Designing a nanobody against the ribosomal silencing factor RsfS

The binder covers a surface of RsfS from Bacillota where strands meet loops and a short helical stretch, mixing aromatic and aliphatic side chains with acidic ones.

Target sequence: MWMSELLQVVVNAVDDKKANQILVLDMHEVNPWIDYFVVCDAQSLRQVHAIADNAVEQAEKAGFYVDHVEGGEESDWLLVDCGSVVVHVFSADARQVYQLERLWADKIVKR

Starting nanobody: DVQLQASGGGSVQAGGSLRLSCVASQNISSLLYMGWYRQVPGSQRERVALILLPAILYAGSVEGRFTISRDNAKNSIYLQMNNLKPEDSAVYYCRARGRRGYWGQGTQVTVSS

Structure prediction before any mutation:
Amino acid sequence: MWMSELLQVVVNAVDDKKANQILVLDMHEVNPWIDYFVVCDAQSLRQVHAIADNAVEQAEKAGFYVDHVEGGEESDWLLVDCGSVVVHVFSADARQVYQLERLWADKIVKR
Amino acid sequence: DVQLQASGGGSVQAGGSLRLSCVASQNISSLLYMGWYRQVPGSQRERVALILLPAILYAGSVEGRFTISRDNAKNSIYLQMNNLKPEDSAVYYCRARGRRGYWGQGTQVTVSS
Repeated sequence: MWMSELLQVVVNAVDDKKANQILVLDMHEVNPWIDYFVVCDAQSLRQVHAIADNAVEQAEKAGFYVDHVEGGEESDWLLVDCGSVVVHVFSADARQVYQLERLWADKIVKR
Repeated sequence: DVQLQASGGGSVQAGGSLRLSCVASQNISSLLYMGWYRQVPGSQRERVALILLPAILYAGSVEGRFTISRDNAKNSIYLQMNNLKPEDSAVYYCRARGRRGYWGQGTQVTVSS
């Protein structure tokens, strides 16, 4: 599969902040406006926010528009909407509760 | 793009119930996430309930009291609010994600003691 520039930027951004278990979900057949979900987790809320902040920063530096960020300071699930790529950053505990990647396990991209 | 019309707000005494409705201008079956948010003057909008099919999430402060649902045939989502408390008073907004994120106009909920 050929990765988009935005997807590469986002994946690199979350990886740079040491996000755990980074998964890419191919959403092309699920929704007409969203190409990918990126799902990851971190051990602390501070790290969760650092990952989300870097995803925003690097996407904007690369010339992409960040539409929306959801979740407050105490949230254990941040959603960073970068348009065609939506990033989900969880605390480790929250990831086990919601298990978003199980919902679309057949869409997980392997590289 | 997507137009959203929220309704169902009003005044109610503590312990009461209200049901908010949000009608979308396009088929909501193609939307992955939509939800309800609320805002008190001087504060940022906060996420109250979110449908990210098939997952449904609630803010901790409303869990067990509020229920979000959707009706694809009516292009609508709903927020059933039970056991309302004065701190639930706010302007409630619906949001849906089509090509971009879209907001409805707010509907006021006022809970008095």

All structures and outcomes here are computed, and none comes from an experiment. Numbering runs sequentially along each chain and follows no antibody scheme. Mutated positions belong to the binder, and the residues they touch belong to the target. The starting design is the first running best.

Trial 1. Q26M changes a CDR1 residue with no steady contact, L52W a CDR2 leucine lying against target Phe37 and Leu100, and R97N a CDR3 arginine that touches Ile34, salt-bridges Asp81 and hydrogen-bonds to the Gly83 backbone. Predicted affinity goes down. The variant cannot be placed reliably on the target. Crowding at 52 and lost charge at 97 are both plausible causes.

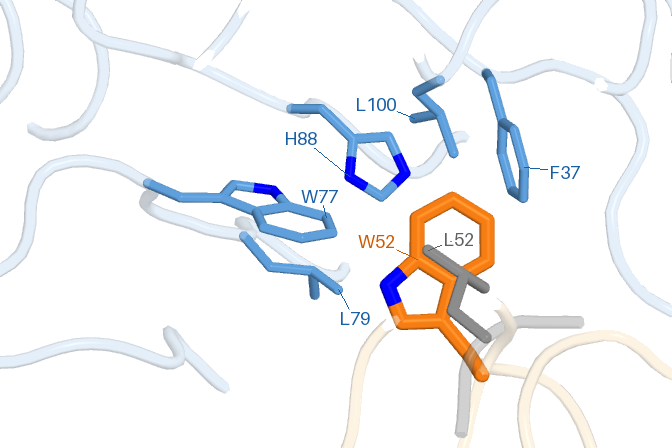
L52W beside target Phe37, Trp77 and Leu100; in close-ups the old side chain is gray, the new one orange and the target's residues blue. Throughout, dashed lines are the polar contacts of just the one model drawn; the text follows the consensus of the predictions, so the two can differ.

Trial 2. S30A, L32R and L57F come together. Ser30 contacts target Asn31 and Trp33, Leu32 rests on Asn31, Ile34 and Phe37, and Leu57 on Trp77 and Tyr98. Computed affinity decreases relative to the running best. Again the binding position is uncertain. Arginine may suit Leu32's largely nonpolar site poorly, but its effect is not isolated.

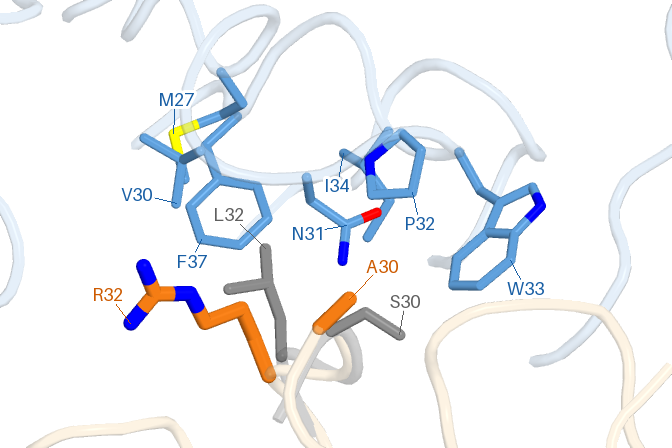
L32R and S30A, laid onto the earlier design's pose, near target Asn31, Trp33, Ile34 and Phe37.

Trial 3. S30D and L57P revisit two of those positions, while G98A replaces a CDR3 glycine that grazes target Trp33. Together they produce a predicted gain in binding. Ala98 now sits against Trp33, Pro57 keeps Trp77 and Tyr98, and Asp30 only brushes Asn31. The added methyl at 98 may help, though any of the mutations could be responsible. All three carry forward.

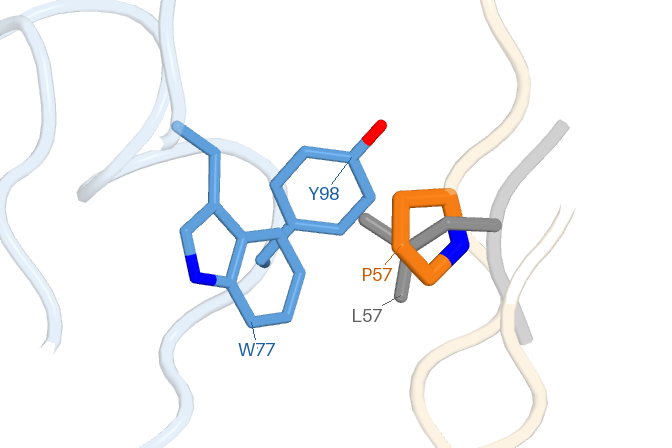
L57P with target Trp77 and Tyr98.

Trial 4. P54E replaces a CDR2 proline resting on target Leu103. Adding it should make binding tighter, and it is kept. Glu54 only skims Leu103 and Trp104, so its own contacts do not explain the gain. Elsewhere, binder Asp30 gains backbone hydrogen bonds to target Asn31 and Trp33, and binder Leu31 gains one to Asn31, although CDR3 gives up some contact. Removing the proline may let the loops settle differently.

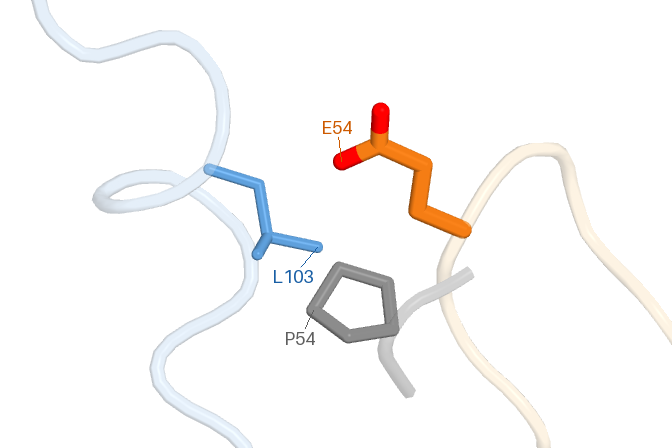
P54E with target Leu103.

Trial 5. R95P replaces a CDR3 arginine that pairs with target Asp67 and lies against His68. With it, the binder is predicted to grip the target far worse. Pro95 makes no lasting contact, and binder Trp103 also leaves His68. The lost salt bridge probably matters, and proline may distort the backbone as well.

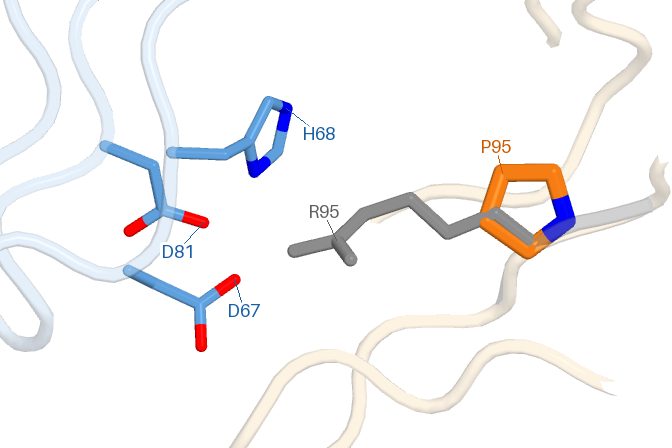
R95P with target Asp67, His68 and Asp81.

Trial 6. R97L replaces the arginine that salt-bridges target Asp81 and now hydrogen-bonds to the backbones of Trp33 and Gly83. Predicted affinity drops sharply. No dependable binding position emerges. Leucine offers neither a charge nor side-chain hydrogen bonds, which likely accounts for the loss.

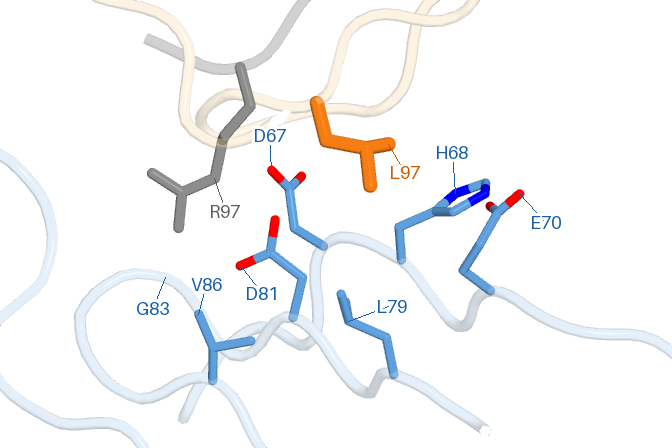
R97L near target Leu79, Asp81, Gly83 and Val86.

Trial 7. A55V enlarges a CDR2 alanine that only just reaches target Trp77, Leu100 and Leu103. Modelled affinity increases, and Val55 joins the running best. It settles against Trp77 and Leu100, suggesting that the two extra methyl groups fill spare room on this hydrophobic patch.

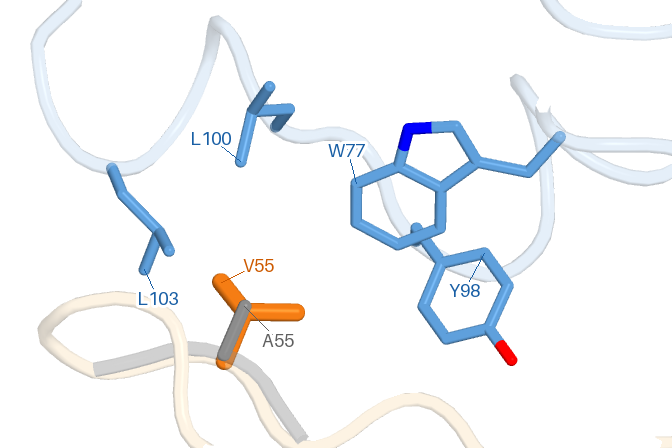
A55V with target Trp77, Tyr98, Leu100 and Leu103.

Trial 8. L50F enlarges a CDR2 leucine in light contact with target Glu70 and Leu79. Introduced into the running best, it produces a predicted loss in binding. Phe50 lies against Trp77 and Leu79, but binder Val55 loses target Leu100. The ring may win its contacts by displacing a neighbour that already fits.

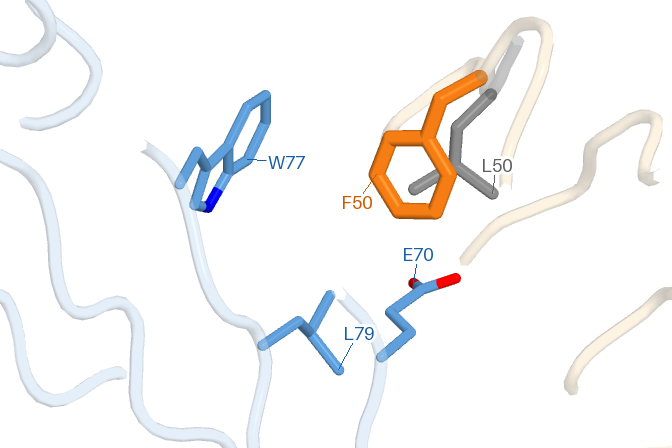
L50F with target Glu70, Trp77 and Leu79.

Trial 9. L31F changes a CDR1 leucine whose backbone bonds to target Asn31, and P57S replaces the proline on Trp77 and Tyr98. Adding the pair should tighten binding, and both carry forward. Ser57 keeps both aromatic partners and hydrogen-bonds to Tyr98. Phe31 hardly contacts the target, but neighbouring Asp30 gains packing on target Pro32 and Trp33 and another hydrogen bond to Trp33. Either mutation could supply the benefit.

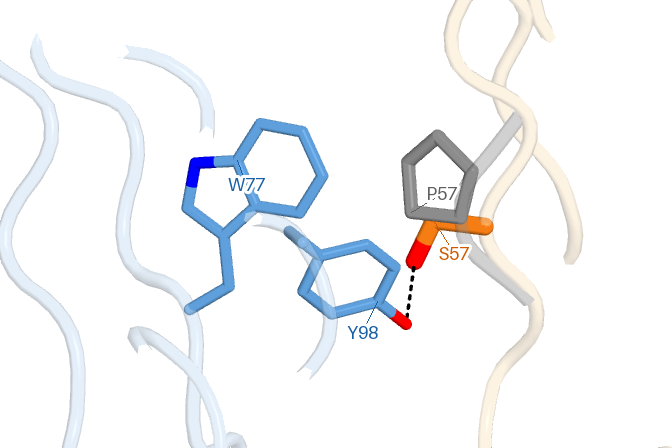
P57S with target Trp77 and Tyr98.

Trial 10. F31I and L50V alter lightly contacting residues, while Y33N replaces a CDR1 tyrosine that covers target Leu79 and hydrogen-bonds to Asp81. With these, the binder's predicted grip is much worse. Ile31 meets target Trp33, Val50 grazes Glu70, and Asn33 scarcely reaches Leu79. Binder Asp30 also loses its hydrogen bonds. Asparagine is probably too short to replace tyrosine, though the other mutations may contribute.

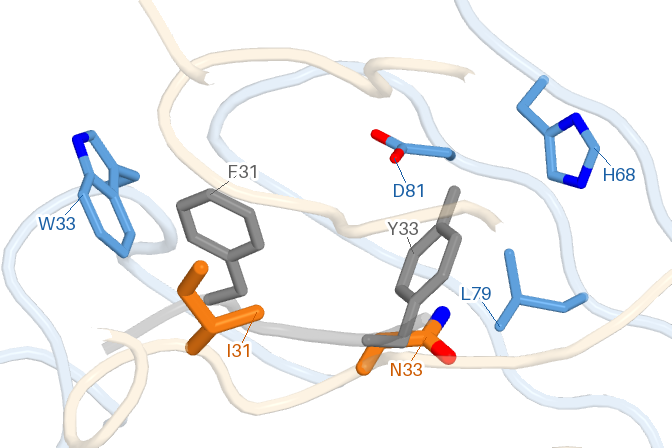
Y33N and F31I with target Trp33, His68, Leu79 and Asp81.

Trial 11. Y58H changes a CDR2 tyrosine that brushes target Tyr98, and A98I enlarges the alanine on target Trp33. Predicted affinity stays about the same, so neither is kept. His58 has no steady partner, while Ile98 stays on Trp33. Unless the effects cancel, extra bulk at 98 adds little.

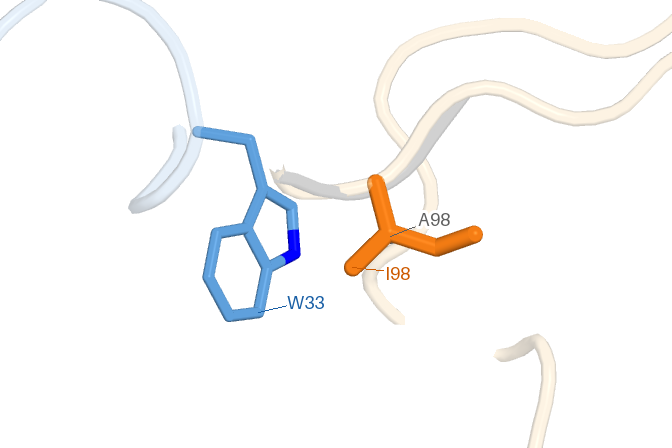
A98I with target Trp33.

Trial 12. Y58V alone replaces that same tyrosine at the edge of target Tyr98. Computed affinity roughly matches the running best, which stands. Val58 makes equally faint contact, so this position appears peripheral.

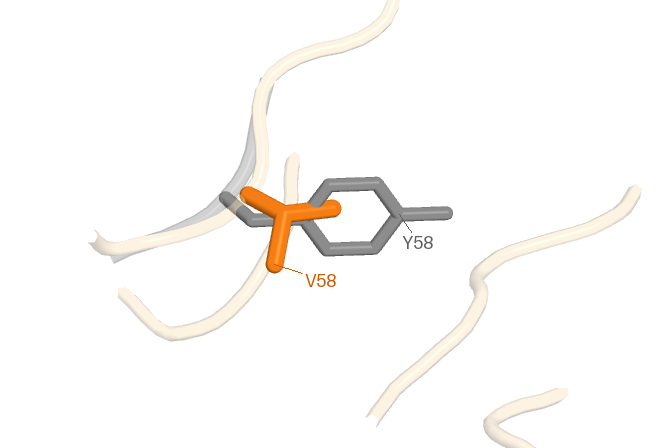
Y58V, with no target residue close enough to be drawn.

Trial 13. R97L is tried on the current design, where Arg97 still bonds to target Asp81 and the Trp33 and Gly83 backbones. It produces a large predicted loss in binding. Leu97 lies against Ile34 and Asp81, and binder Asp30 loses its hydrogen bonds to target Trp33. Binder Arg95 picks up a salt bridge to Asp81, but neither this nor leucine's packing seems to replace Arg97's polar network.

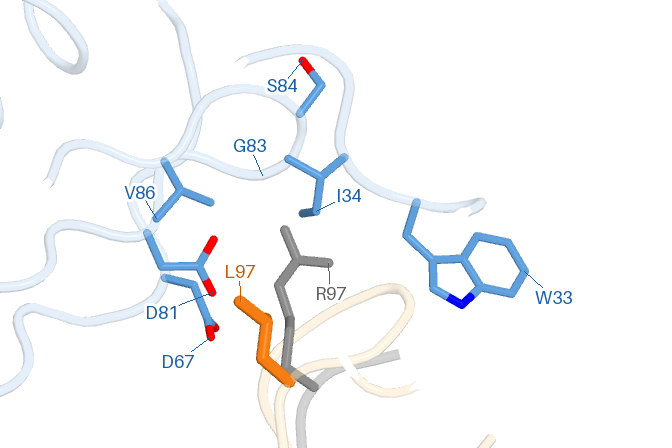
R97L with target Trp33, Ile34, Asp81 and Gly83.

Trial 14. L32W enlarges the leucine on target Asn31, Ile34 and Phe37, while Y33S and R97L replace two partners of target Asp81. Adding these should make binding far weaker. Trp32 spreads onto target Trp33, Leu79, Asp81 and Val86 but leaves Phe37. Ser33 has no steady contact and Leu97 very little. R97L alone is already costly in the predictions, so the tryptophan's own effect is unknown.

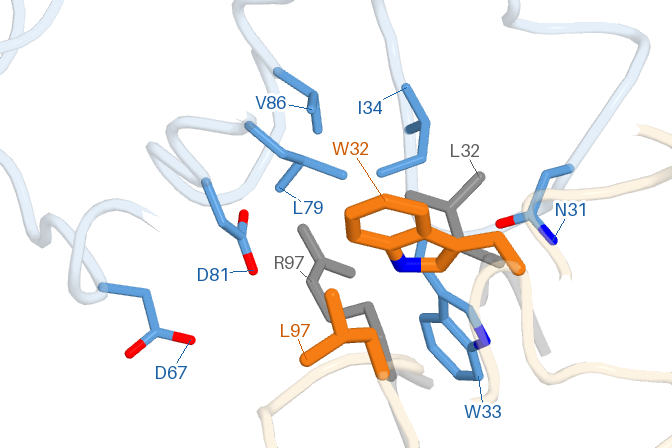
L32W and R97L with target Asn31, Trp33, Ile34, Leu79 and Asp81.

Trial 15. D30L replaces the aspartate bonded to target Asn31 and Trp33, L32F the leucine on Asn31, Ile34 and Phe37, and Y33S the tyrosine on Leu79 and Asp81. With them, the binder is expected to grip far worse. Phe32 keeps leucine's partners, but Leu30 retains only a backbone bond to target Trp33, and Ser33 makes no lasting contact. That points toward positions 30 and 33 without separating them.

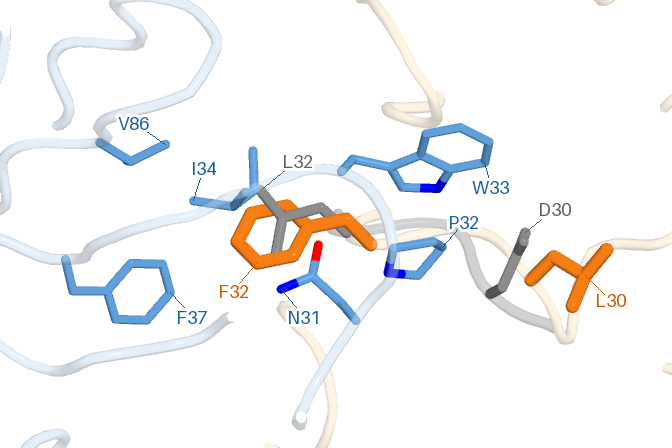
L32F and D30L with target Asn31, Pro32, Trp33, Ile34 and Phe37.

Trial 16. L53V shortens a CDR2 leucine that spans target Asn31, Phe37 and Trp104. Predicted affinity falls steeply. Val53 holds only Trp104, and binder Asp30 loses its hydrogen bonds to target Trp33. Leucine's reach seems necessary to fill this site and perhaps to support CDR1.

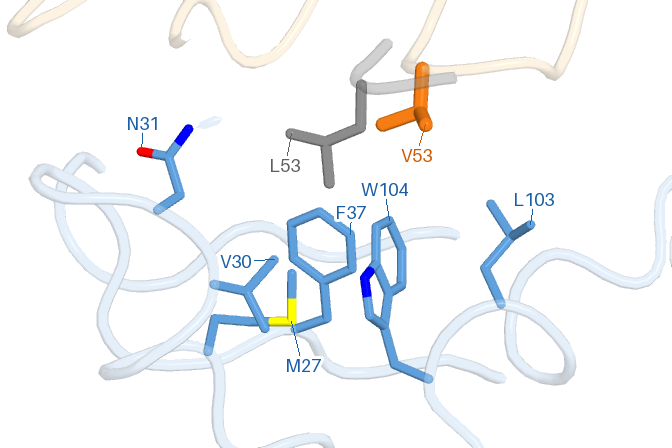
L53V with target Asn31, Phe37 and Trp104.

Trial 17. R99L replaces a CDR3 arginine lying on target Trp33. Modelled affinity is about level with the running best, and the mutation is not kept. Leu99 lies on the same ring, suggesting that this contact does not depend on charge.

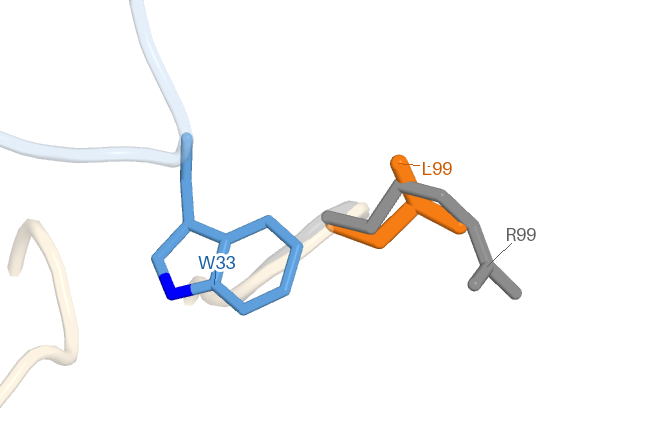
R99L with target Trp33.

The best design overall comes from trial 9 and carries S30D, L31F, P54E, A55V, L57S and G98A relative to the start. It is predicted to bind far better than the starting nanobody, with a confidently modelled interface.

Final sequence: DVQLQASGGGSVQAGGSLRLSCVASQNISDFLYMGWYRQVPGSQRERVALILLEVISYAGSVEGRFTISRDNAKNSIYLQMNNLKPEDSAVYYCRARARRGYWGQGTQVTVSS

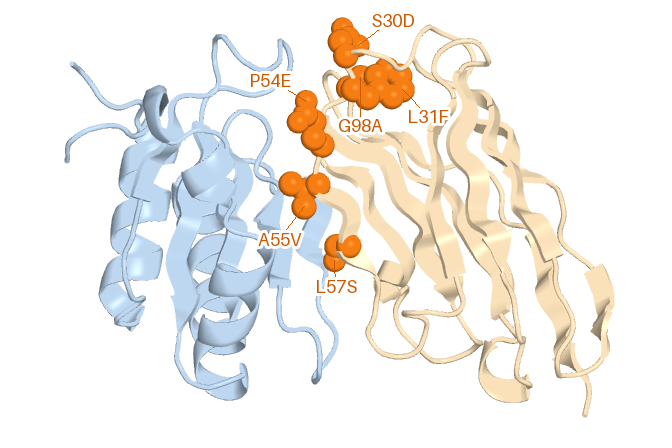
The whole final complex, with the target pale blue, the binder pale orange and side chains that differ from the start as orange spheres.

The predictions favor a binder that meets the target's acidic strand residues with long polar side chains: Arg97 at Asp81 and Arg95 at Asp67. Binder Tyr33 also bonds to Asp81 and looks worth keeping, although it is only ever changed alongside other residues. Framework Tyr37 and Arg47 engage target Glu70 but remain untested.

On the hydrophobic surface, the predictions favor closely fitted aliphatic side chains: Leu53 against target Phe37 and Trp104, and Val55 against Trp77 and Leu100, with Leu32 and Leu52 retained on Phe37. Binder Asp30 and Ala98 at target Trp33, and Ser57 at target Tyr98, appear in improved designs without individual proof. Glutamate is preferred to proline at 54, while 58 and 99 tolerate the substitutions tried.

The changes to avoid, by these predictions, are leucine at 97, proline at 95, valine at 53, phenylalanine at 50 and probably a short side chain at 33. New packing is unlikely to help when it costs an established polar bond or a neighbour's fit.